Target sequence, from an M48 family metalloprotease: MSFLDWPAEEVFPTQRAQLRRRRVTLDLFRKFREAFPEITYELIWQSATINSQAWRFGPRLHVLVYGGLVRYPGMTRAGLALVLAHETGHHLGGPPYDPALPLISWQGQADYWAANEGMTKVFGLEAKRLTLRGARAIYDLHAAFEGRSQEDEADLAADCRREIFLAAASGQAMPECAKRALSHF

Starting binder, a 126-residue nanobody (VHH): QVQLVESGGGLVQAGGSLRLSCAASGRTSDIFMLGWFRQAPGKEREIVGAIQVEIDKPYYADSVRGRVTISRDYAQNTVYLQMNSLKPEDTAVYYCAAEADLKGRIIFDIAMIPYWGQGTQVTVSS

Here is the predicted structure of the unmutated complex.
Amino acid sequence: MSFLDWPAEEVFPTQRAQLRRRRVTLDLFRKFREAFPEITYELIWQSATINSQAWRFGPRLHVLVYGGLVRYPGMTRAGLALVLAHETGHHLGGPPYDPALPLISWQGQADYWAANEGMTKVFGLEAKRLTLRGARAIYDLHAAFEGRSQEDEADLAADCRREIFLAAASGQAMPECAKRALSHF
Amino acid sequence: QVQLVESGGGLVQAGGSLRLSCAASGRTSDIFMLGWFRQAPGKEREIVGAIQVEIDKPYYADSVRGRVTISRDYAQNTVYLQMNSLKPEDTAVYYCAAEADLKGRIIFDIAMIPYWGQGTQVTVSS
Repeated sequence: MSFLDWPAEEVFPTQRAQLRRRRVTLDLFRKFREAFPEITYELIWQSATINSQAWRFGPRLHVLVYGGLVRYPGMTRAGLALVLAHETGHHLGGPPYDPALPLISWQGQADYWAANEGMTKVFGLEAKRLTLRGARAIYDLHAAFEGRSQEDEADLAADCRREIFLAAASGQAMPECAKRALSHF
Repeated sequence: QVQLVESGGGLVQAGGSLRLSCAASGRTSDIFMLGWFRQAPGKEREIVGAIQVEIDKPYYADSVRGRVTISRDYAQNTVYLQMNSLKPEDTAVYYCAAEADLKGRIIFDIAMIPYWGQGTQVTVSS
């Protein structure tokens, strides 16, 4: 899990706002399933966990989104779309792979693939605009929880993830911050 | 960091039922999936099923769908495999397996599983 549990000071959105966010999420799943029919997209609505995951069951490819992430006040439709593209990128993004999980694209590669290829396949001409808006939502979420763990974490810093999304959306090379993080492995 | 101990194997007649148990101990708070693999003589180890522990959502391999049920005893960190209508081809060593949540990425696949039990023999006689 890249984020902490639901913070104590957070309040749930109204039930109407929650239902709206759930509907948006399911609509995004429909769009992603159309573009990537080999992947099963699942919403774990009742979970308060603020996270998402790529996972495999034998040969079957899954993406899970937890209800806490959908309800998070700073989360937007563009943010959720980029999260889905990121998790899809773990399955489809290719090398470099995670050192501990060699069937899964490395975190930075999943980010790059999402912004360079995944969002375009789903959203076409709107992809760059949605990616830039989504990158801000992911940055704000990531930065809010950054520093809650050890300084030596191997994860990408929030600033670096934002650089990756921006570079990828513009067709530019993988940023140096990501290359340094990968060489740490 | 995680220890898995299977029990409940044995000899059973075709058509019968058997319940396997897997007790998990150690650093169990990070476990994302608990499940079962099996290995018949001369064959590769194959997935049987698993349960996602946060919401108790089970997943089954197509080869056993409809004949097995996975359930969990939260209080004792134990997962069960109920097998019904057993056939001689179900004869195998059954292994409990666990996968931890590593930075929001999970692969429940034989090549990636970090924690295994020692296995329990199930023999189905004709």

The site centers on target strands that present Glu42, Ile44, Gln53, Trp55, Phe57 and Tyr66, next to loop residues that include Asp98, Leu101 and Pro102. The binder's CDR1 and CDR2 cover the strand side chains, while CDR3 pairs its backbone with target Ala54 and Arg56 and reaches the loop. Residues are numbered sequentially along each chain, not by an antibody scheme.

All structures and effects on binding are evaluated by computer, not measured. Each candidate is made from, and compared with, the best design so far, called the parent.

## Candidate 1: Met33Val

Binder Met33, in CDR1, rests against target Trp55. Applied to the parent, Met33Val is predicted to favor binding strongly, and this candidate becomes the new parent.

Val33 keeps the tryptophan contact, but the binder shifts on the target. Binder Gln52 now also meets Trp55, and binder Glu54 loses its hydrogen bond to target Ser47. A short, rigid side chain may let the binder settle around the indole ring better than the long methionine does.

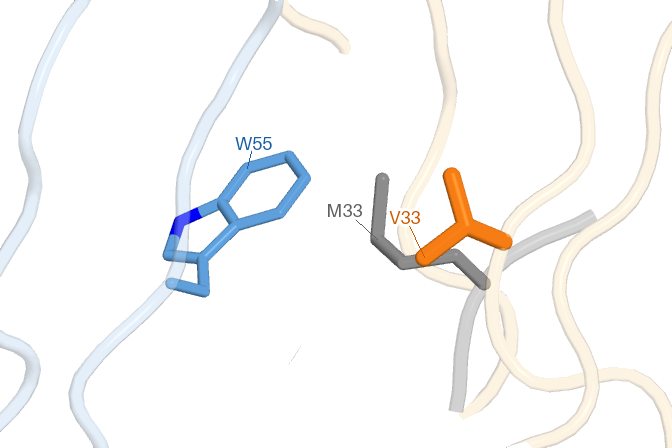
Met33Val beside target Trp55, with the old side chain in gray, the new one in orange and the target in blue. Each close-up shows one of several predicted models, with close polar atoms joined by dashes; the text goes by what most predictions agree on, which may be fewer bonds.

## Candidate 2: Gly104Thr

Binder Gly104, in CDR3, only grazes target Gln53 and Ala54. The sequence containing Gly104Thr is predicted to bind about as tightly as the parent, which is retained.

Thr104 reaches Met1 and Ser2 at the target's N-terminus. Chain ends are often mobile, which may be why these added contacts bring no benefit.

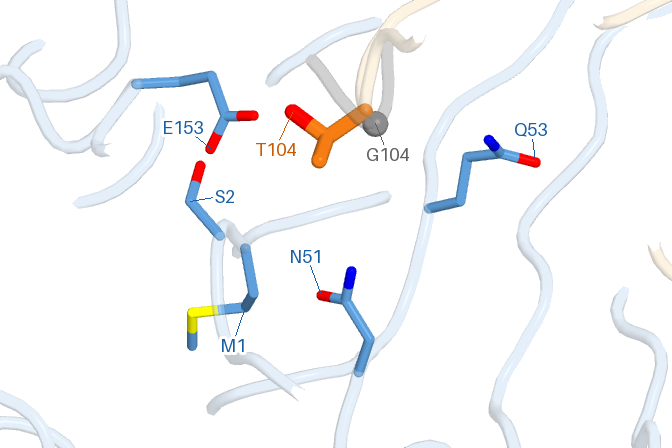
Gly104Thr with target Met1, Ser2, Asn51, Gln53 and Glu153.

## Candidate 3: Val33Ile

Binder Val33 lies against target Trp55, and isoleucine extends it by one carbon. In this model, Val33Ile appears to leave the binder worse at binding the target, so valine stays.

Ile33 still touches Trp55, and binder Lys103 gains a contact with target Asp152. No lost contact accounts for the decline. Since valine outperforms both methionine and isoleucine, the space beside the ring probably suits a small side chain.

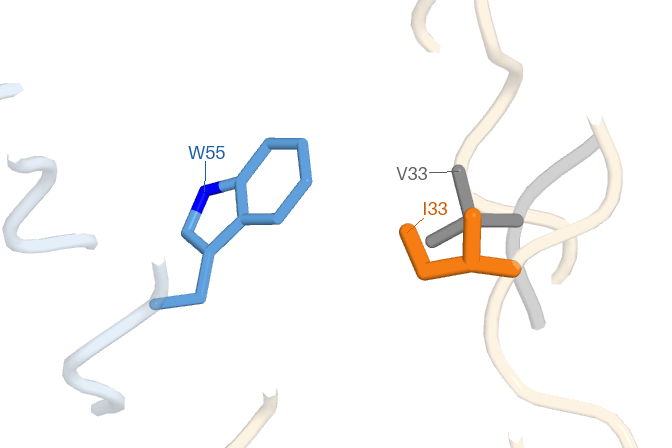
Val33Ile beside target Trp55.

## Candidate 4: Tyr59Leu

Binder Tyr59, in CDR2, hydrogen-bonds to target Glu42 and lies against that residue, Trp55, Phe57 and His62. Tyr59Leu is predicted to disfavor binding strongly and is not carried forward.

Leu59 retains contact with the three rings but loses Glu42 altogether. A new hydrogen bond from binder Gln52 to target Tyr66 does not compensate. Tyrosine probably suits this spot because it offers both a flat face to the aromatic cluster and a hydroxyl to the carboxylate.

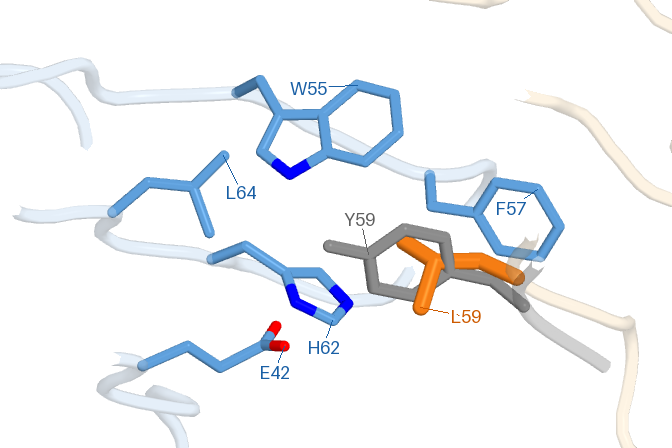
Tyr59Leu with target Glu42, Trp55, Phe57, His62 and Leu64.

## Candidate 5: Lys103Gly

Binder Lys103, in CDR3, makes only glancing contact with target Ser2 and Asp152. The sequence containing Lys103Gly is predicted to bind the target more tightly and becomes the parent.

Gly103 has no stable contact in this structure, while binder Gln52 gains a hydrogen bond to target Gln53. The lysine seems to contribute little despite the nearby aspartate. Glycine may help by allowing the loop backbone a more comfortable conformation.

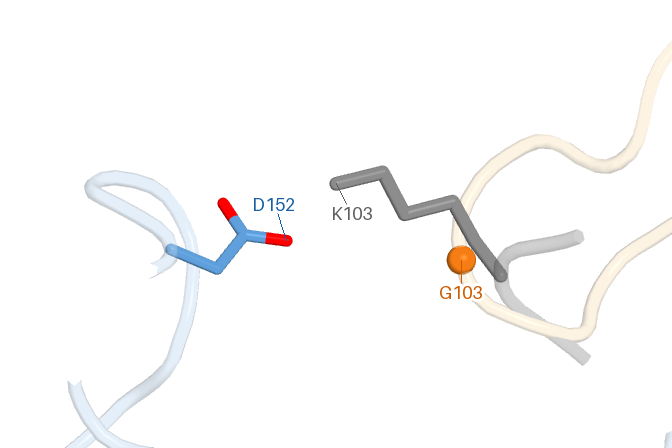
Lys103Gly near target Asp152.

## Candidate 6: Gln52Leu

Binder Gln52, in CDR2, hydrogen-bonds to target Gln53 and leans on Trp55. In this model, Gln52Leu appears to leave the binder better at binding the target, and the substitution is carried forward.

Leu52 gives up the hydrogen bond and keeps the Trp55 contact. In CDR3, binder Arg105 gains a contact with target Ile104, and binder Phe108 gains one with target Phe57. The surface around Trp55 is largely nonpolar, so an aliphatic side chain is probably worth more here than an amide and its hydrogen bond.

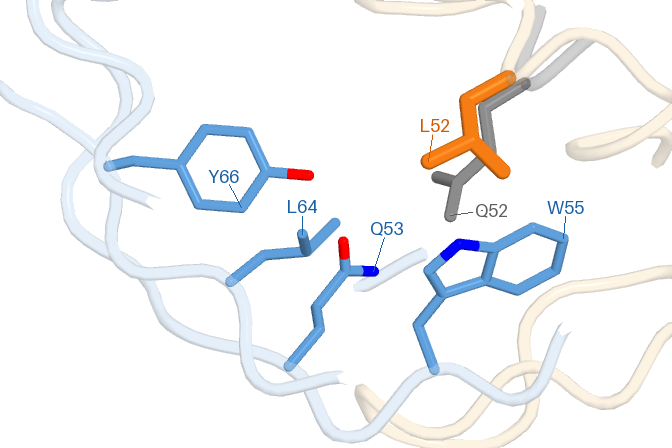
Gln52Leu with target Gln53, Trp55, Leu64 and Tyr66.

## Candidate 7: Ile110Val and Pro114Ala

Binder Ile110 and Pro114 both lie in CDR3, and neither has a persistent contact with the target. Applied together to the parent, Ile110Val and Pro114Ala are predicted to favor binding, and both are kept.

The new residues do not engage the target either. Binder Arg105 loses contact with target Ile104 and Gln107, and binder Phe108 with target Phe57, so the contacts do not explain the gain. An effect on the shape of CDR3 is possible, but neither substitution can be credited alone.

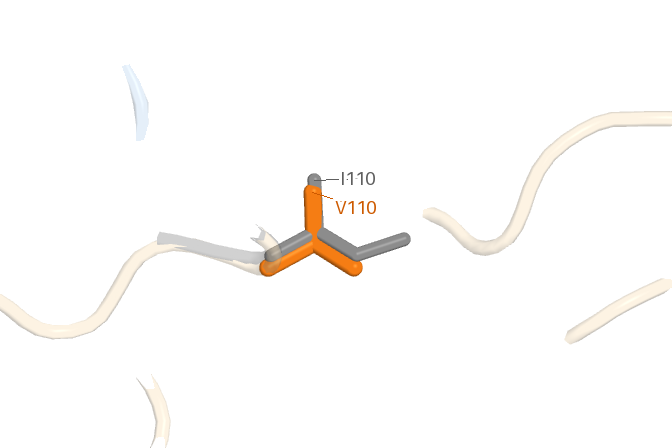
Ile110Val, with no target residue close enough to be drawn.

## Candidate 8: Leu52Glu

Binder Leu52 sits against the ring of target Trp55. The sequence containing Leu52Glu is predicted to bind far more loosely, and the parent stands.

Glu52 loses Trp55 and only brushes target Tyr66. Nearby contacts rearrange: binder Phe32 meets Trp55, and binder Glu54 bonds to target Ser47 and replaces binder Ile55 against Tyr66. Binder Arg105 also loses target Leu101. The likely cost is that of placing a charge on a nonpolar patch with no counter-charge, while giving up the leucine's packing.

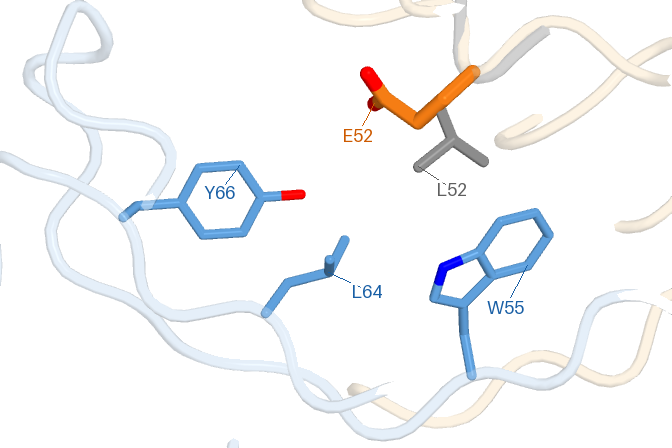
Leu52Glu with target Trp55, Leu64 and Tyr66.

## Candidate 9: Leu102Val and Met112Ala

In CDR3, binder Leu102 touches target Leu101, and binder Met112 touches target Leu101 and Pro102. In this model, Leu102Val with Met112Ala appears to leave the binder no better or worse at binding the target. Neither is adopted.

Val102 preserves the contact with Leu101, whereas Ala112 loses both of the methionine's partners and merely skims target Leu103. The methionine's packing on this loop may therefore matter little, although it is removed only in this combination.

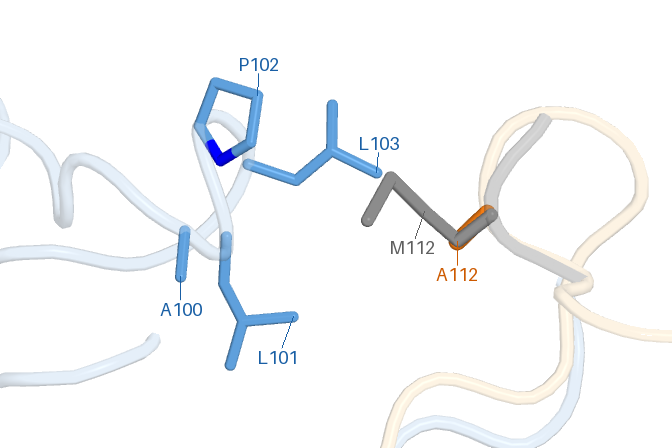
Met112Ala with target Ala100, Leu101, Pro102 and Leu103.

## Candidate 10: Tyr59Leu

In the current parent, binder Tyr59 still hydrogen-bonds to target Glu42 and contacts Trp55, Phe57 and His62. Applied in this background, Tyr59Leu is predicted to disfavor binding strongly, and tyrosine is retained.

Leu59 keeps only Trp55 and Phe57. Binder Val33 and Phe108 lose Trp55, and binder Ile55 loses target Tyr66. A few contacts form elsewhere, including binder Phe32 with Trp55, but do not offset the loss. The same result in two backgrounds suggests that Tyr59 anchors the interface, though it does not separate the role of the ring from that of the hydroxyl.

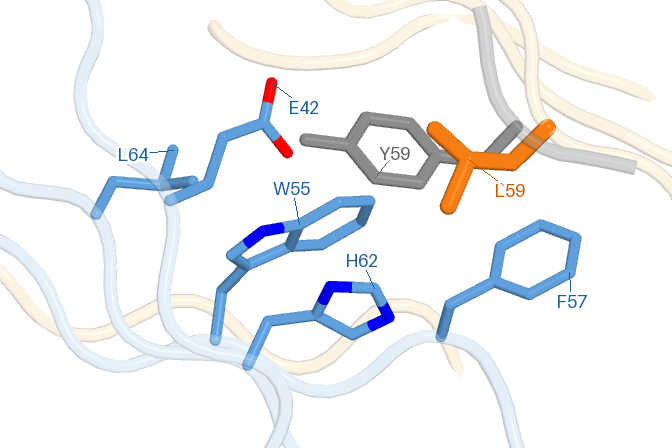
Tyr59Leu in the current parent, with target Glu42, Trp55, Phe57, His62 and Leu64.

## Candidate 11: Phe32Ala

Binder Phe32, in CDR1, lies against target Gln53. The sequence containing Phe32Ala is predicted to bind with essentially unchanged tightness, so the parent remains.

Ala32 makes no lasting contact, and binder Ile106 also loses touch with Gln53. Packing against this polar side chain seems to add little, even from a large aromatic residue.

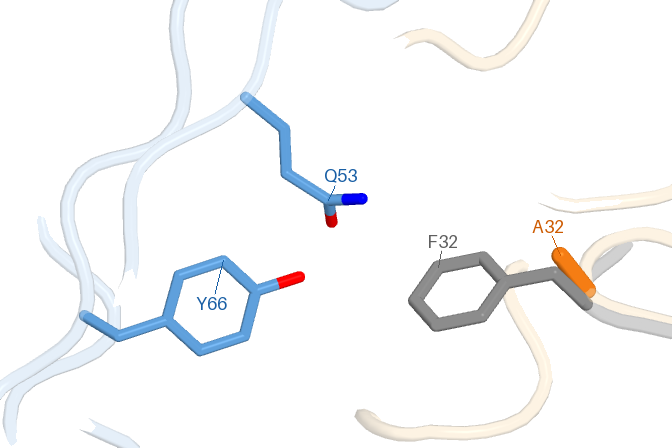
Phe32Ala with target Gln53 and Tyr66.

## Candidate 12: Leu102Val

Binder Leu102 contacts target Leu101 and is here substituted on its own. In this model, Leu102Val appears to leave binding about where it was, and it is not adopted.

Val102 maintains that contact, while binder Asp109 loses one with target Gly58. Either aliphatic side chain appears sufficient. This also makes it less likely that the neutral result of candidate 9 hides two opposing effects.

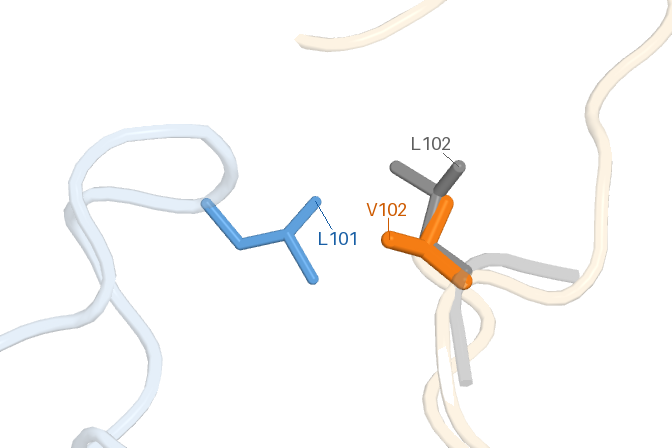
Leu102Val beside target Leu101.

## Candidate 13: Leu52Phe

Binder Leu52 contacts target Trp55, and phenylalanine offers a larger nonpolar surface. Applied to the parent, Leu52Phe is predicted to disfavor binding, so leucine stays.

Phe52 touches both Trp55 and target Leu64. In CDR3, binder Arg105 trades target Leu101 for Ile104 and Gln107, and binder Ile106 loses target Gln53. The rigid ring may be too bulky for the space and disturb its neighbors. With the glutamine and glutamate results, this points to a nonpolar side chain of moderate size.

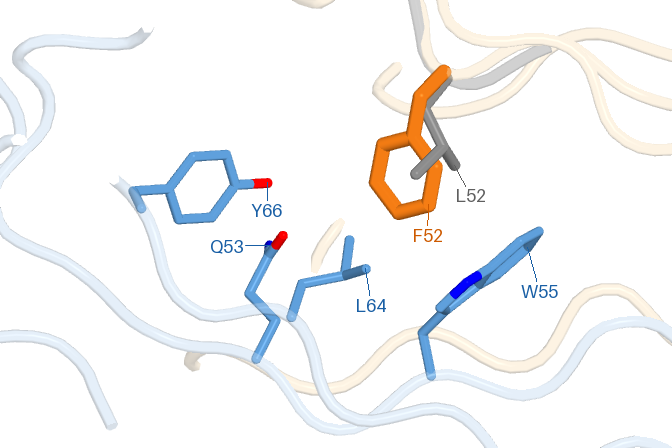
Leu52Phe with target Gln53, Trp55, Leu64 and Tyr66.

## Candidate 14: Ala111Asn

Binder Ala111, in CDR3, has no regular contact with the target. The sequence containing Ala111Asn is expected to bind about as tightly as the parent, which is kept.

Asn111 also stays clear of the target, although binder Phe108 regains contact with target Phe57. The position probably tolerates a polar side chain because it lies outside the interface.

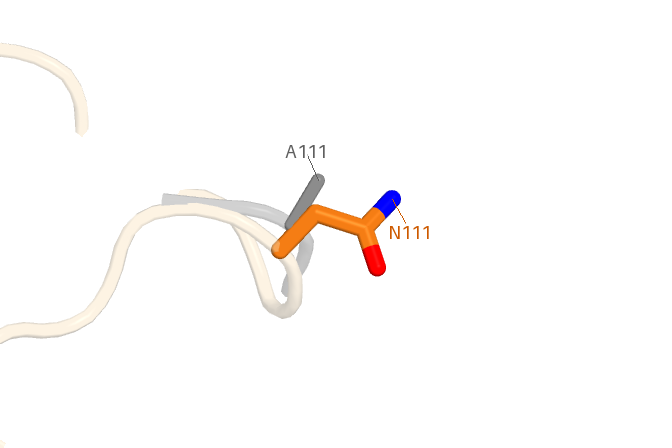
Ala111Asn, with no target residue near enough to be shown.

## Candidate 15: Leu34Met

Binder Leu34, in CDR1, does not engage the target. In this model, Leu34Met appears to make the binder neither better nor worse at binding, and the parent is unchanged.

Met34 likewise makes no stable contact. This position usually points into the nanobody core, where one hydrophobic residue can plausibly replace another.

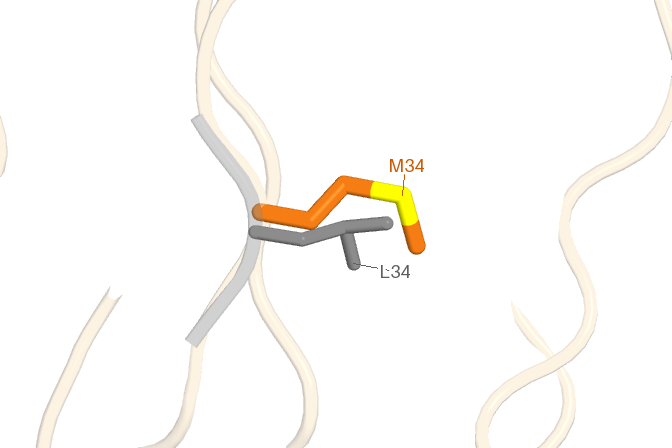
Leu34Met, with no target residue within drawing range.

## Final design and preferences of the site

The best design is candidate 7, which carries Met33Val, Gln52Leu, Lys103Gly, Ile110Val and Pro114Ala. It is predicted to bind far better than the starting nanobody, and its interface is modelled with confidence.

Final sequence: QVQLVESGGGLVQAGGSLRLSCAASGRTSDIFVLGWFRQAPGKEREIVGAILVEIDKPYYADSVRGRVTISRDYAQNTVYLQMNSLKPEDTAVYYCAAEADLGGRIIFDVAMIAYWGQGTQVTVSS

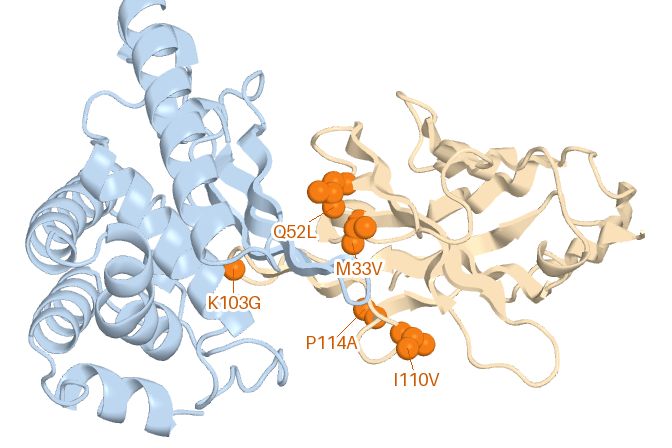
The final complex, with the target in pale blue, the binder in pale orange and the side chains that differ from the start as orange spheres.

The predictions favor a binder that fits closely around target Trp55. Three binder positions matter most: a small branched side chain at 33 (valine), a medium aliphatic one at 52 (leucine), and tyrosine at 59, which links the aromatic cluster to target Glu42. They also favor glycine over lysine at 103, and Val110 with Ala114 as a pair.

In the final model, binder Ile106 and Phe108 pair their backbone with target Ala54, Arg56 and Gly58. Salt bridges join binder Lys57, Asp62 and Arg105 to target Glu42, Arg60 and Asp98, respectively. These binder residues are never substituted, so their individual worth is unknown. Binder positions 32, 34, 102, 104, 111 and 112 tolerate the substitutions tried, and contacts gained or lost there count for little.

The predictions argue against side chains larger than valine at 33, a negative charge or an aromatic ring at 52, and trading Tyr59 for an aliphatic residue.